The target is a globin-sensor domain-containing protein from a Deltaproteobacteria bacterium.

Target sequence: MDTIREMMDYVGFGAADGEALQALLPFADPVLPMIADRFYEAIDRSPGARRVFVNDAQIQRLKVSMQIWLRQLLEGPWDTEYWERRRSIGRTHVRVGLPERYMFTAMNLLRAELVDIARKNLHDERAWVTCHAVARVCDLELAVMCSTFMEAHEDQRTKPSRT

Starting minibinder sequence: DEREEAFRILRSLSDAELARVGRILSLVRQLIATGSTDPELRRRLRERARRISPRARFALRVLAENNGANEEILRIIAQ

Predicted starting complex, target first:
């Protein structure tokens, strides 16, 4: 059973949400670098979150990756291949030891950026529709990331001594 | 400048046309990622760009240029 398909159905994420996100993309695209800068500035002000990063060169690579990640969130398609890419990103976060709580605060920052773009650039009713689409996709992203974190923790706790 | 004009145009588009611009921008990035020479992607870009207004094509061109589209891609959008 495709659990992500079930979660998408649960929240009602469909073609209308995809169109709303794609309509946001022309406004978001030129400002992705500034969003990335603000994102890592906020993290830098948090000692607990900041400790995960090794150096400035790593941070620059992560800003590029975050821009790609955010662009894909708005472009779609939100198909099986898309969500497999997101699971892979989630597994990387587990591997580098990011505490789970920072996934939630990071997603909140990104959600706020997208809401601000929608409010500033779209007519009121369209902005509302788009904010709901943003909320749905951001929560689906969190669900996928949490699932990979839980799977990794379960594997480590229950991993037999195979050697 | 051109970025400001593009944003003014984007804000003036209907919801349907704005979504079309977003989807075409994704196609532009896909084309760039494959080396800008894929004939099927170029054909799709040409076909879809003709279905948006000239004003929307101007805004799309500015966005495409910001994404590193070469002159051939920009010419396809303008047609």
């Amino acid at each position: 059973m495709d659990t992500i398909r079930e979660m998408m159905d649960y929240v009602g994420f469909g073609a209308a949400d995809g169109e709303a996100l794609q309509a946001l993309l022309p406004f978001a695209d030129p400002v992705l670098p500034m969003i990335a800068d603000r994102f890592y500035e906020a993290i830098d002000r948090s000692p607990g979150a900041r400790r995960v990063f090794v150096n400035d060169a790593q941070i620059q690579r992560l800003k590029v990756s975050m821009q790609i990640w955010l662009r894909q969130l708005l472009e779609g398609p939100w198909d099986t291949e898309y969500w497999e890419r997101r699971r892979s990103i989630g597994r990387t976060h587990v591997r580098v030891g990011l505490p789970e709580r920072y996934m939630f605060t990071a997603m909140n920052l990104l959600r706020a950026e997208l809401v601000d773009i929608a409010r500033k650039n779209l007519h009121d009713e369209r902005a509302w529709v788009t904010c709901h689409a943003v909320a749905r996709v951001c929560d689906l992203e969190l669900a996928v990331m949490c699932s990979t974190f839980m799977e990794a923790h379960e594997d480590q706790r229950t991993k037999p001594s195979r050697t | 400048d051109e970025r400001e004009e593009a944003f003014r145009i984007l804000r003036s588009l209907s919801d349907a046309e704005l979504a079309r611009v977003g989807r075409i921008l994704s196609l532009v990035r896909q084309l760039i990622a494959t080396g800008s020479t894929d004939p099927e992607l170029r054909r799709r870009l040409r076909e879809r760009a003709r279905r948006i207004s000239p004003r929307a094509r101007f805004a799309l061109r500015v966005l495409a240029e910001n994404n590193g589209a070469n002159e051939e891609i920009l010419r396809i959008i303008a047609q």

All structures and binding outcomes here are computed predictions, not measurements.

The first candidate makes two changes, F7N and R11E, in helix 1 of the starting design, which serves as the template. Binder Phe7 rests against target Phe27 and Pro30, while binder Arg11 lies against target Phe27 and hydrogen-bonds to Asn121. In summary, the pair is a large predicted setback. No reliable bound arrangement emerges. Loss of cover over target Phe27 and the charge reversal are both plausible causes, but this candidate cannot separate them.

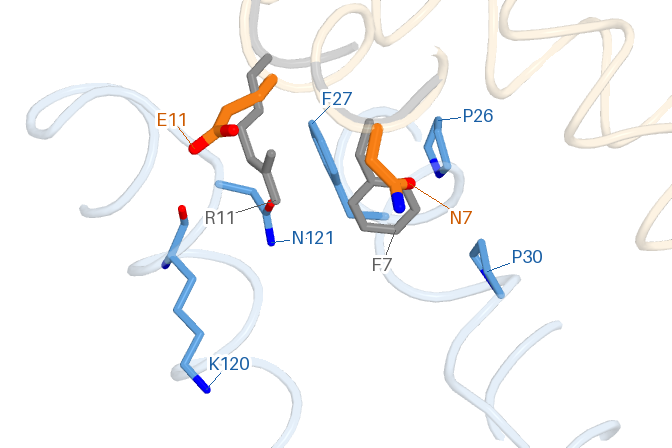
F7N and R11E overlaid on the template's pose, with old side chains in gray, new ones in orange, and target residues, including Phe27, Pro30 and Asn121, in blue. Throughout, dashed lines are the polar contacts of just the one model drawn; the text follows the consensus of the predictions, so the two can differ.

L10M alters a helix 1 leucine that contacts target Pro26 and Phe27. The change is predicted to be favorable for binding, and it enters the template. Binder Met10 touches the same residues, so its longer, more flexible side chain probably just fits their nonpolar rings better.

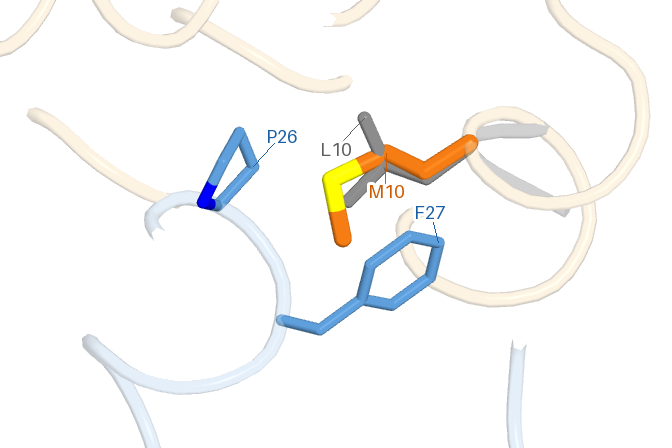
L10M beside target Pro26 and Phe27.

In helix 2, S26K replaces a serine that hydrogen-bonds to target Glu75. The predicted affinity with S26K trails that of the template, so the serine stays. Binder Lys26 still touches target Glu75 but forms no salt bridge, bonding instead to the backbone of target Gly76. Lysine appears to overshoot a partner that the short hydroxyl side chain reaches well.

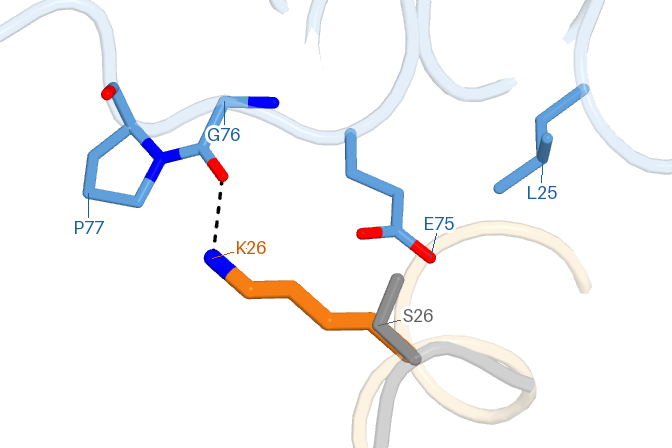
S26K with target Leu25, Glu75, Gly76 and Pro77.

The next candidate combines M10Y, at the contact with target Pro26 and Phe27, with R29E, at a helix 2 arginine lying against the like-charged target Arg71. With these changes, the modelled affinity falls sharply, and neither is kept. The binder cannot be placed with any certainty. Glutamate would seem to complement target Arg71, and tyrosine may be too bulky for its site, but either change could be responsible.

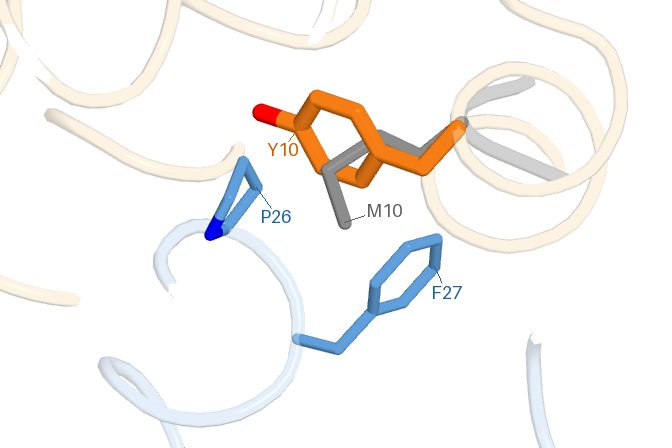
M10Y next to target Pro26 and Phe27.

L63R and N66H both lie in helix 4, where binder Leu63 sits against target Pro26 and Pro30, and binder Asn66 only grazes target Asp29 and Pro30. Under this pair, the interface is expected to become far weaker, and the template stands. No dependable complex is obtained. Putting a charge against the nonpolar proline rings is a likely cost, although the histidine may also contribute.

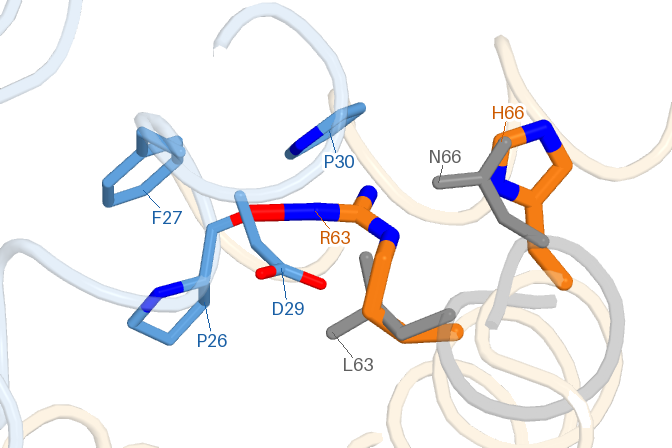
L63R and N66H with target Pro26, Phe27, Asp29 and Pro30.

M10A trims the side chain facing target Pro26 and Phe27 to a methyl group. Evaluated for its effect on binding, it receives a strongly unfavorable prediction, and methionine is retained. The candidate has no well-defined binding position. Since leucine and methionine both support the complex, this site seems to need more nonpolar bulk than alanine supplies.

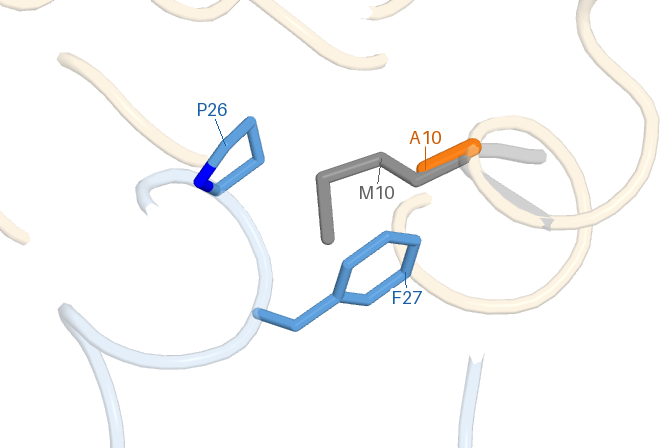
M10A facing target Pro26 and Phe27.

R11M is paired with L25T. Binder Arg11 contacts target Phe27 and Asn121, and binder Leu25, in helix 2, leans on target Asp29. The computed result is a major setback, and both changes are dropped. The new contacts cannot be determined. Methionine cannot reproduce the arginine's hydrogen bond, while threonine is shorter than leucine and less suited to a helix, so either could account for the loss.

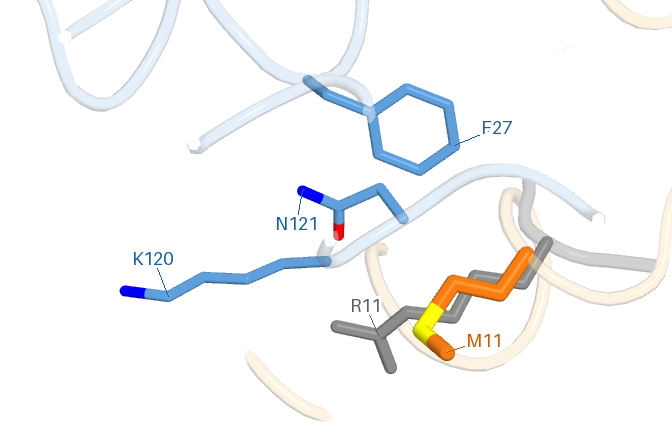
R11M near target Phe27, Lys120 and Asn121.

R29K keeps a positive charge at the binder position that touches target Arg71. It is predicted to be unfavorable for binding, and arginine remains. Binder Lys29 makes the same contact, with the same closeness of like charges, so the contacts do not explain the result. One possibility is that flat arginine head groups stack together in a way lysine cannot copy.

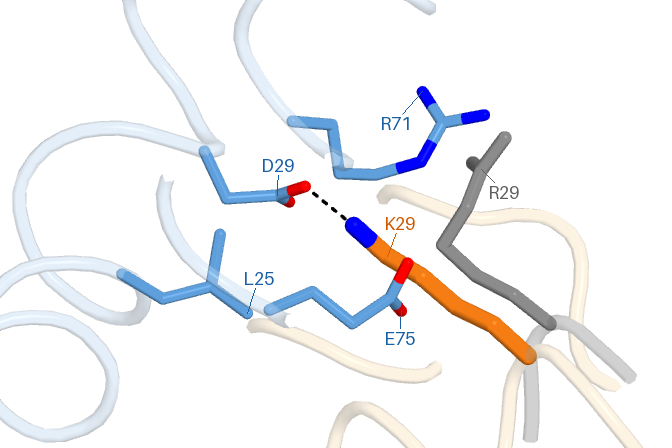
R29K with target Leu25, Asp29, Arg71 and Glu75.

L13D changes a leucine in the loop between helices 1 and 2 that has no persistent contact with the target. The affinity computed for L13D roughly equals that of the template, which is left as it is. Binder Asp13 hydrogen-bonds through its backbone to target Arg126, while binder Leu18 loses contact with target Pro26. The gain and loss may offset each other.

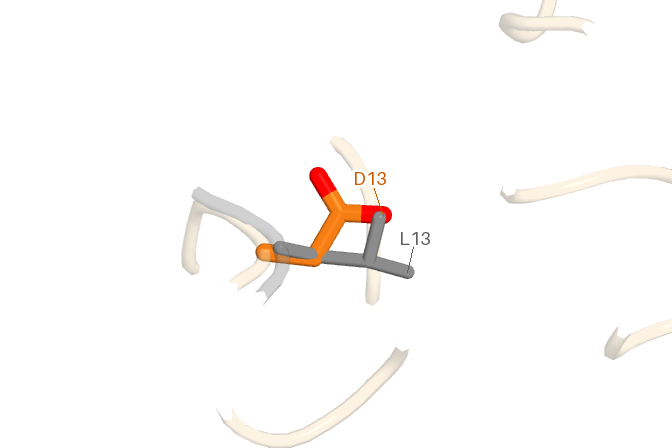
L13D, with no target residue near enough to be drawn.

F7H puts a smaller, more polar ring in place of the phenylalanine touching target Phe27 and Pro30. With F7H, the predicted affinity stays about where it was, and the change is not adopted. Binder His7 keeps the contact with target Phe27, loses Pro30 and hydrogen-bonds to Asn121, which binder Arg11 releases. Binder Ala19 also comes to touch target Gln22. The contacts appear to be redistributed without net benefit.

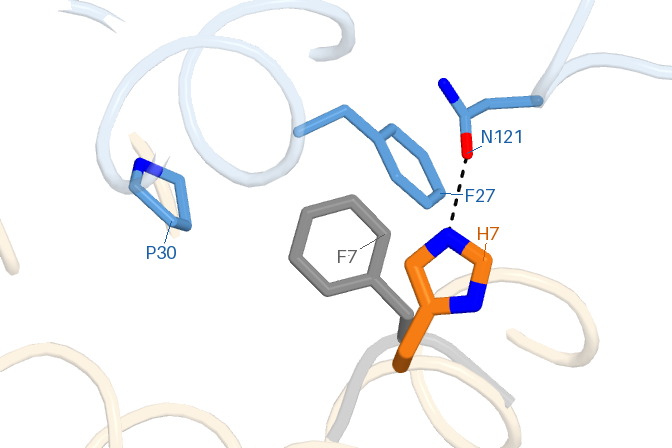
F7H among target Phe27, Pro30 and Asn121.

D15A removes a helix 2 aspartate that forms a salt bridge with target Arg126. Under D15A, the interface is predicted to become stronger, and this candidate becomes the template. Binder Ala15 only brushes target Glu19, Ala23 and Arg126, so its contacts offer no clear explanation. The salt bridge may be worth little, and removing the acid may ease repulsion from target Glu19.

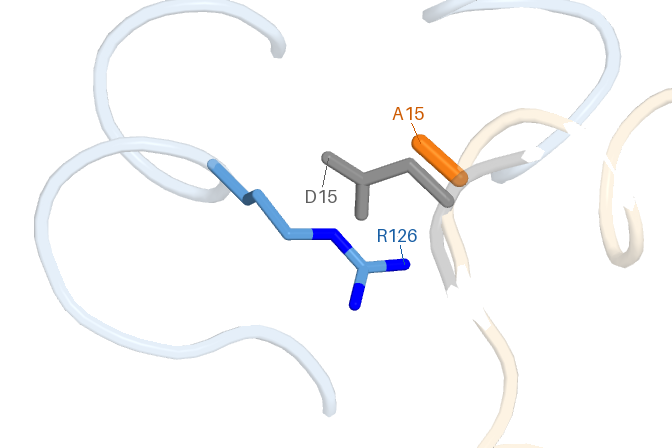
D15A beside target Arg126.

F7S removes the binder ring that meets target Phe27 and Pro30 altogether. The computed call on its effect on binding is neutral, and the template keeps phenylalanine. Binder Ser7 makes only glancing contact with target Phe27. Tolerance of both histidine and serine suggests that this ring is dispensable, and points indirectly to R11E as the more damaging change in the first candidate.

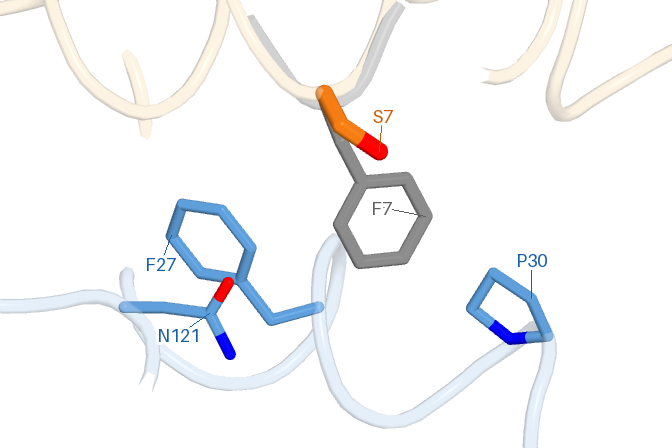
F7S with target Phe27, Pro30 and Asn121.

L13I alters the loop leucine, whose backbone hydrogen-bonds to target Arg126 in the current template. Overall it is predicted to be a neutral change, and leucine stays. Binder Ile13 preserves the bond, and binder Ala15 settles against target Arg126. A contact made through the backbone would explain why side-chain identity matters little here.

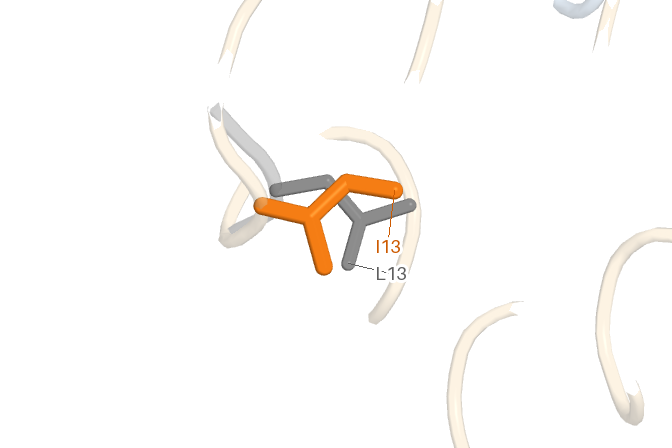
L13I, with no target residue within drawing range.

A16S and G22A come together in helix 2. Binder Ala16 lightly touches target Glu19, and binder Gly22 scarcely reaches target Gln22, Leu25 and Pro26. The pair is modelled as favorable for binding and is carried forward. Binder Ser16 remains marginal, whereas binder Ala22 nestles against target Gln22, Leu25 and Pro26. Binder Ala19 loses its contact with target Ala23. The added methyl plausibly fills a small gap and steadies the helix, though neither change is tested alone.

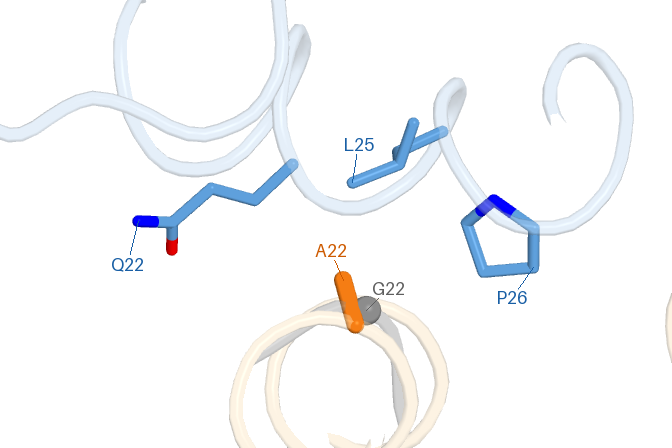
G22A with target Gln22, Leu25 and Pro26.

L18F enlarges a helix 2 leucine seated among target Ala23, Pro26 and Phe27. The expected affinity with L18F trails far behind that of the template, so leucine is kept. No trustworthy placement of the binder is found. The rigid ring is probably too large for the space that leucine occupies.

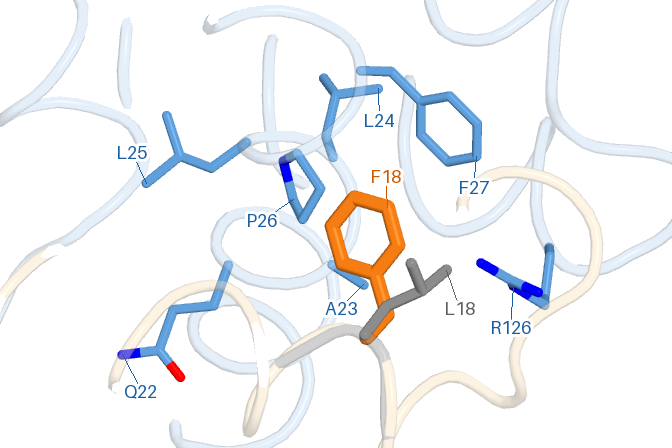
L18F overlaid on the template's pose, with target residues including Ala23, Pro26, Phe27 and Arg126.

The best design carries L10M, D15A, A16S and G22A. It is predicted to bind far better than the starting design, through a well-defined interface.

Final sequence: DEREEAFRIMRSLSASELARVARILSLVRQLIATGSTDPELRRRLRERARRISPRARFALRVLAENNGANEEILRIIAQ

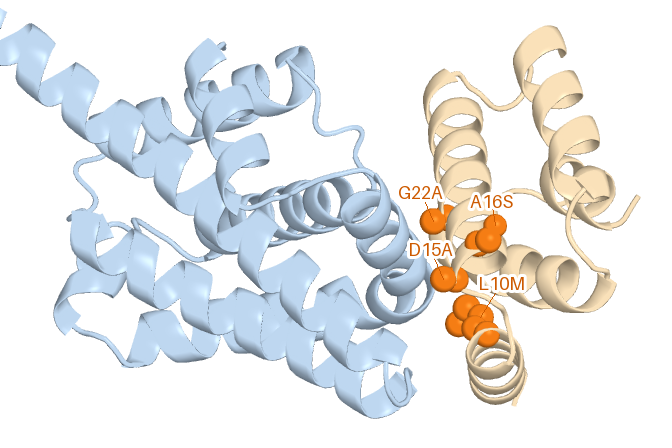
The final complex, with the target in pale blue, the binder in pale orange and side chains that differ from the start as orange spheres.

The predictions favor a binder that covers the nonpolar patch of target Pro26, Phe27 and Pro30 with closely fitted side chains. On the binder, this means methionine at position 10, leucine at 18, and probably leucine at 63 and alanine at 22. Around that core, they favor binder Ser26 against target Glu75, binder Arg29 against target Arg71, and alanine over aspartate at binder position 15. The best design also retains binder Arg11 against target Phe27 and Asn121, and binder Leu25 and Asn67 against target Asp29, although none of these is tested in isolation. Binder positions 7 and 13 tolerate the single changes tried.

The predictions argue against shrinking binder position 10 to alanine, enlarging 18 to phenylalanine, or placing lysine at 26 or 29. Tyrosine at 10, glutamate at 29, arginine at 63 and replacements of binder Arg11 or Leu25 are also suspect, with the caveat that each appears only alongside another change.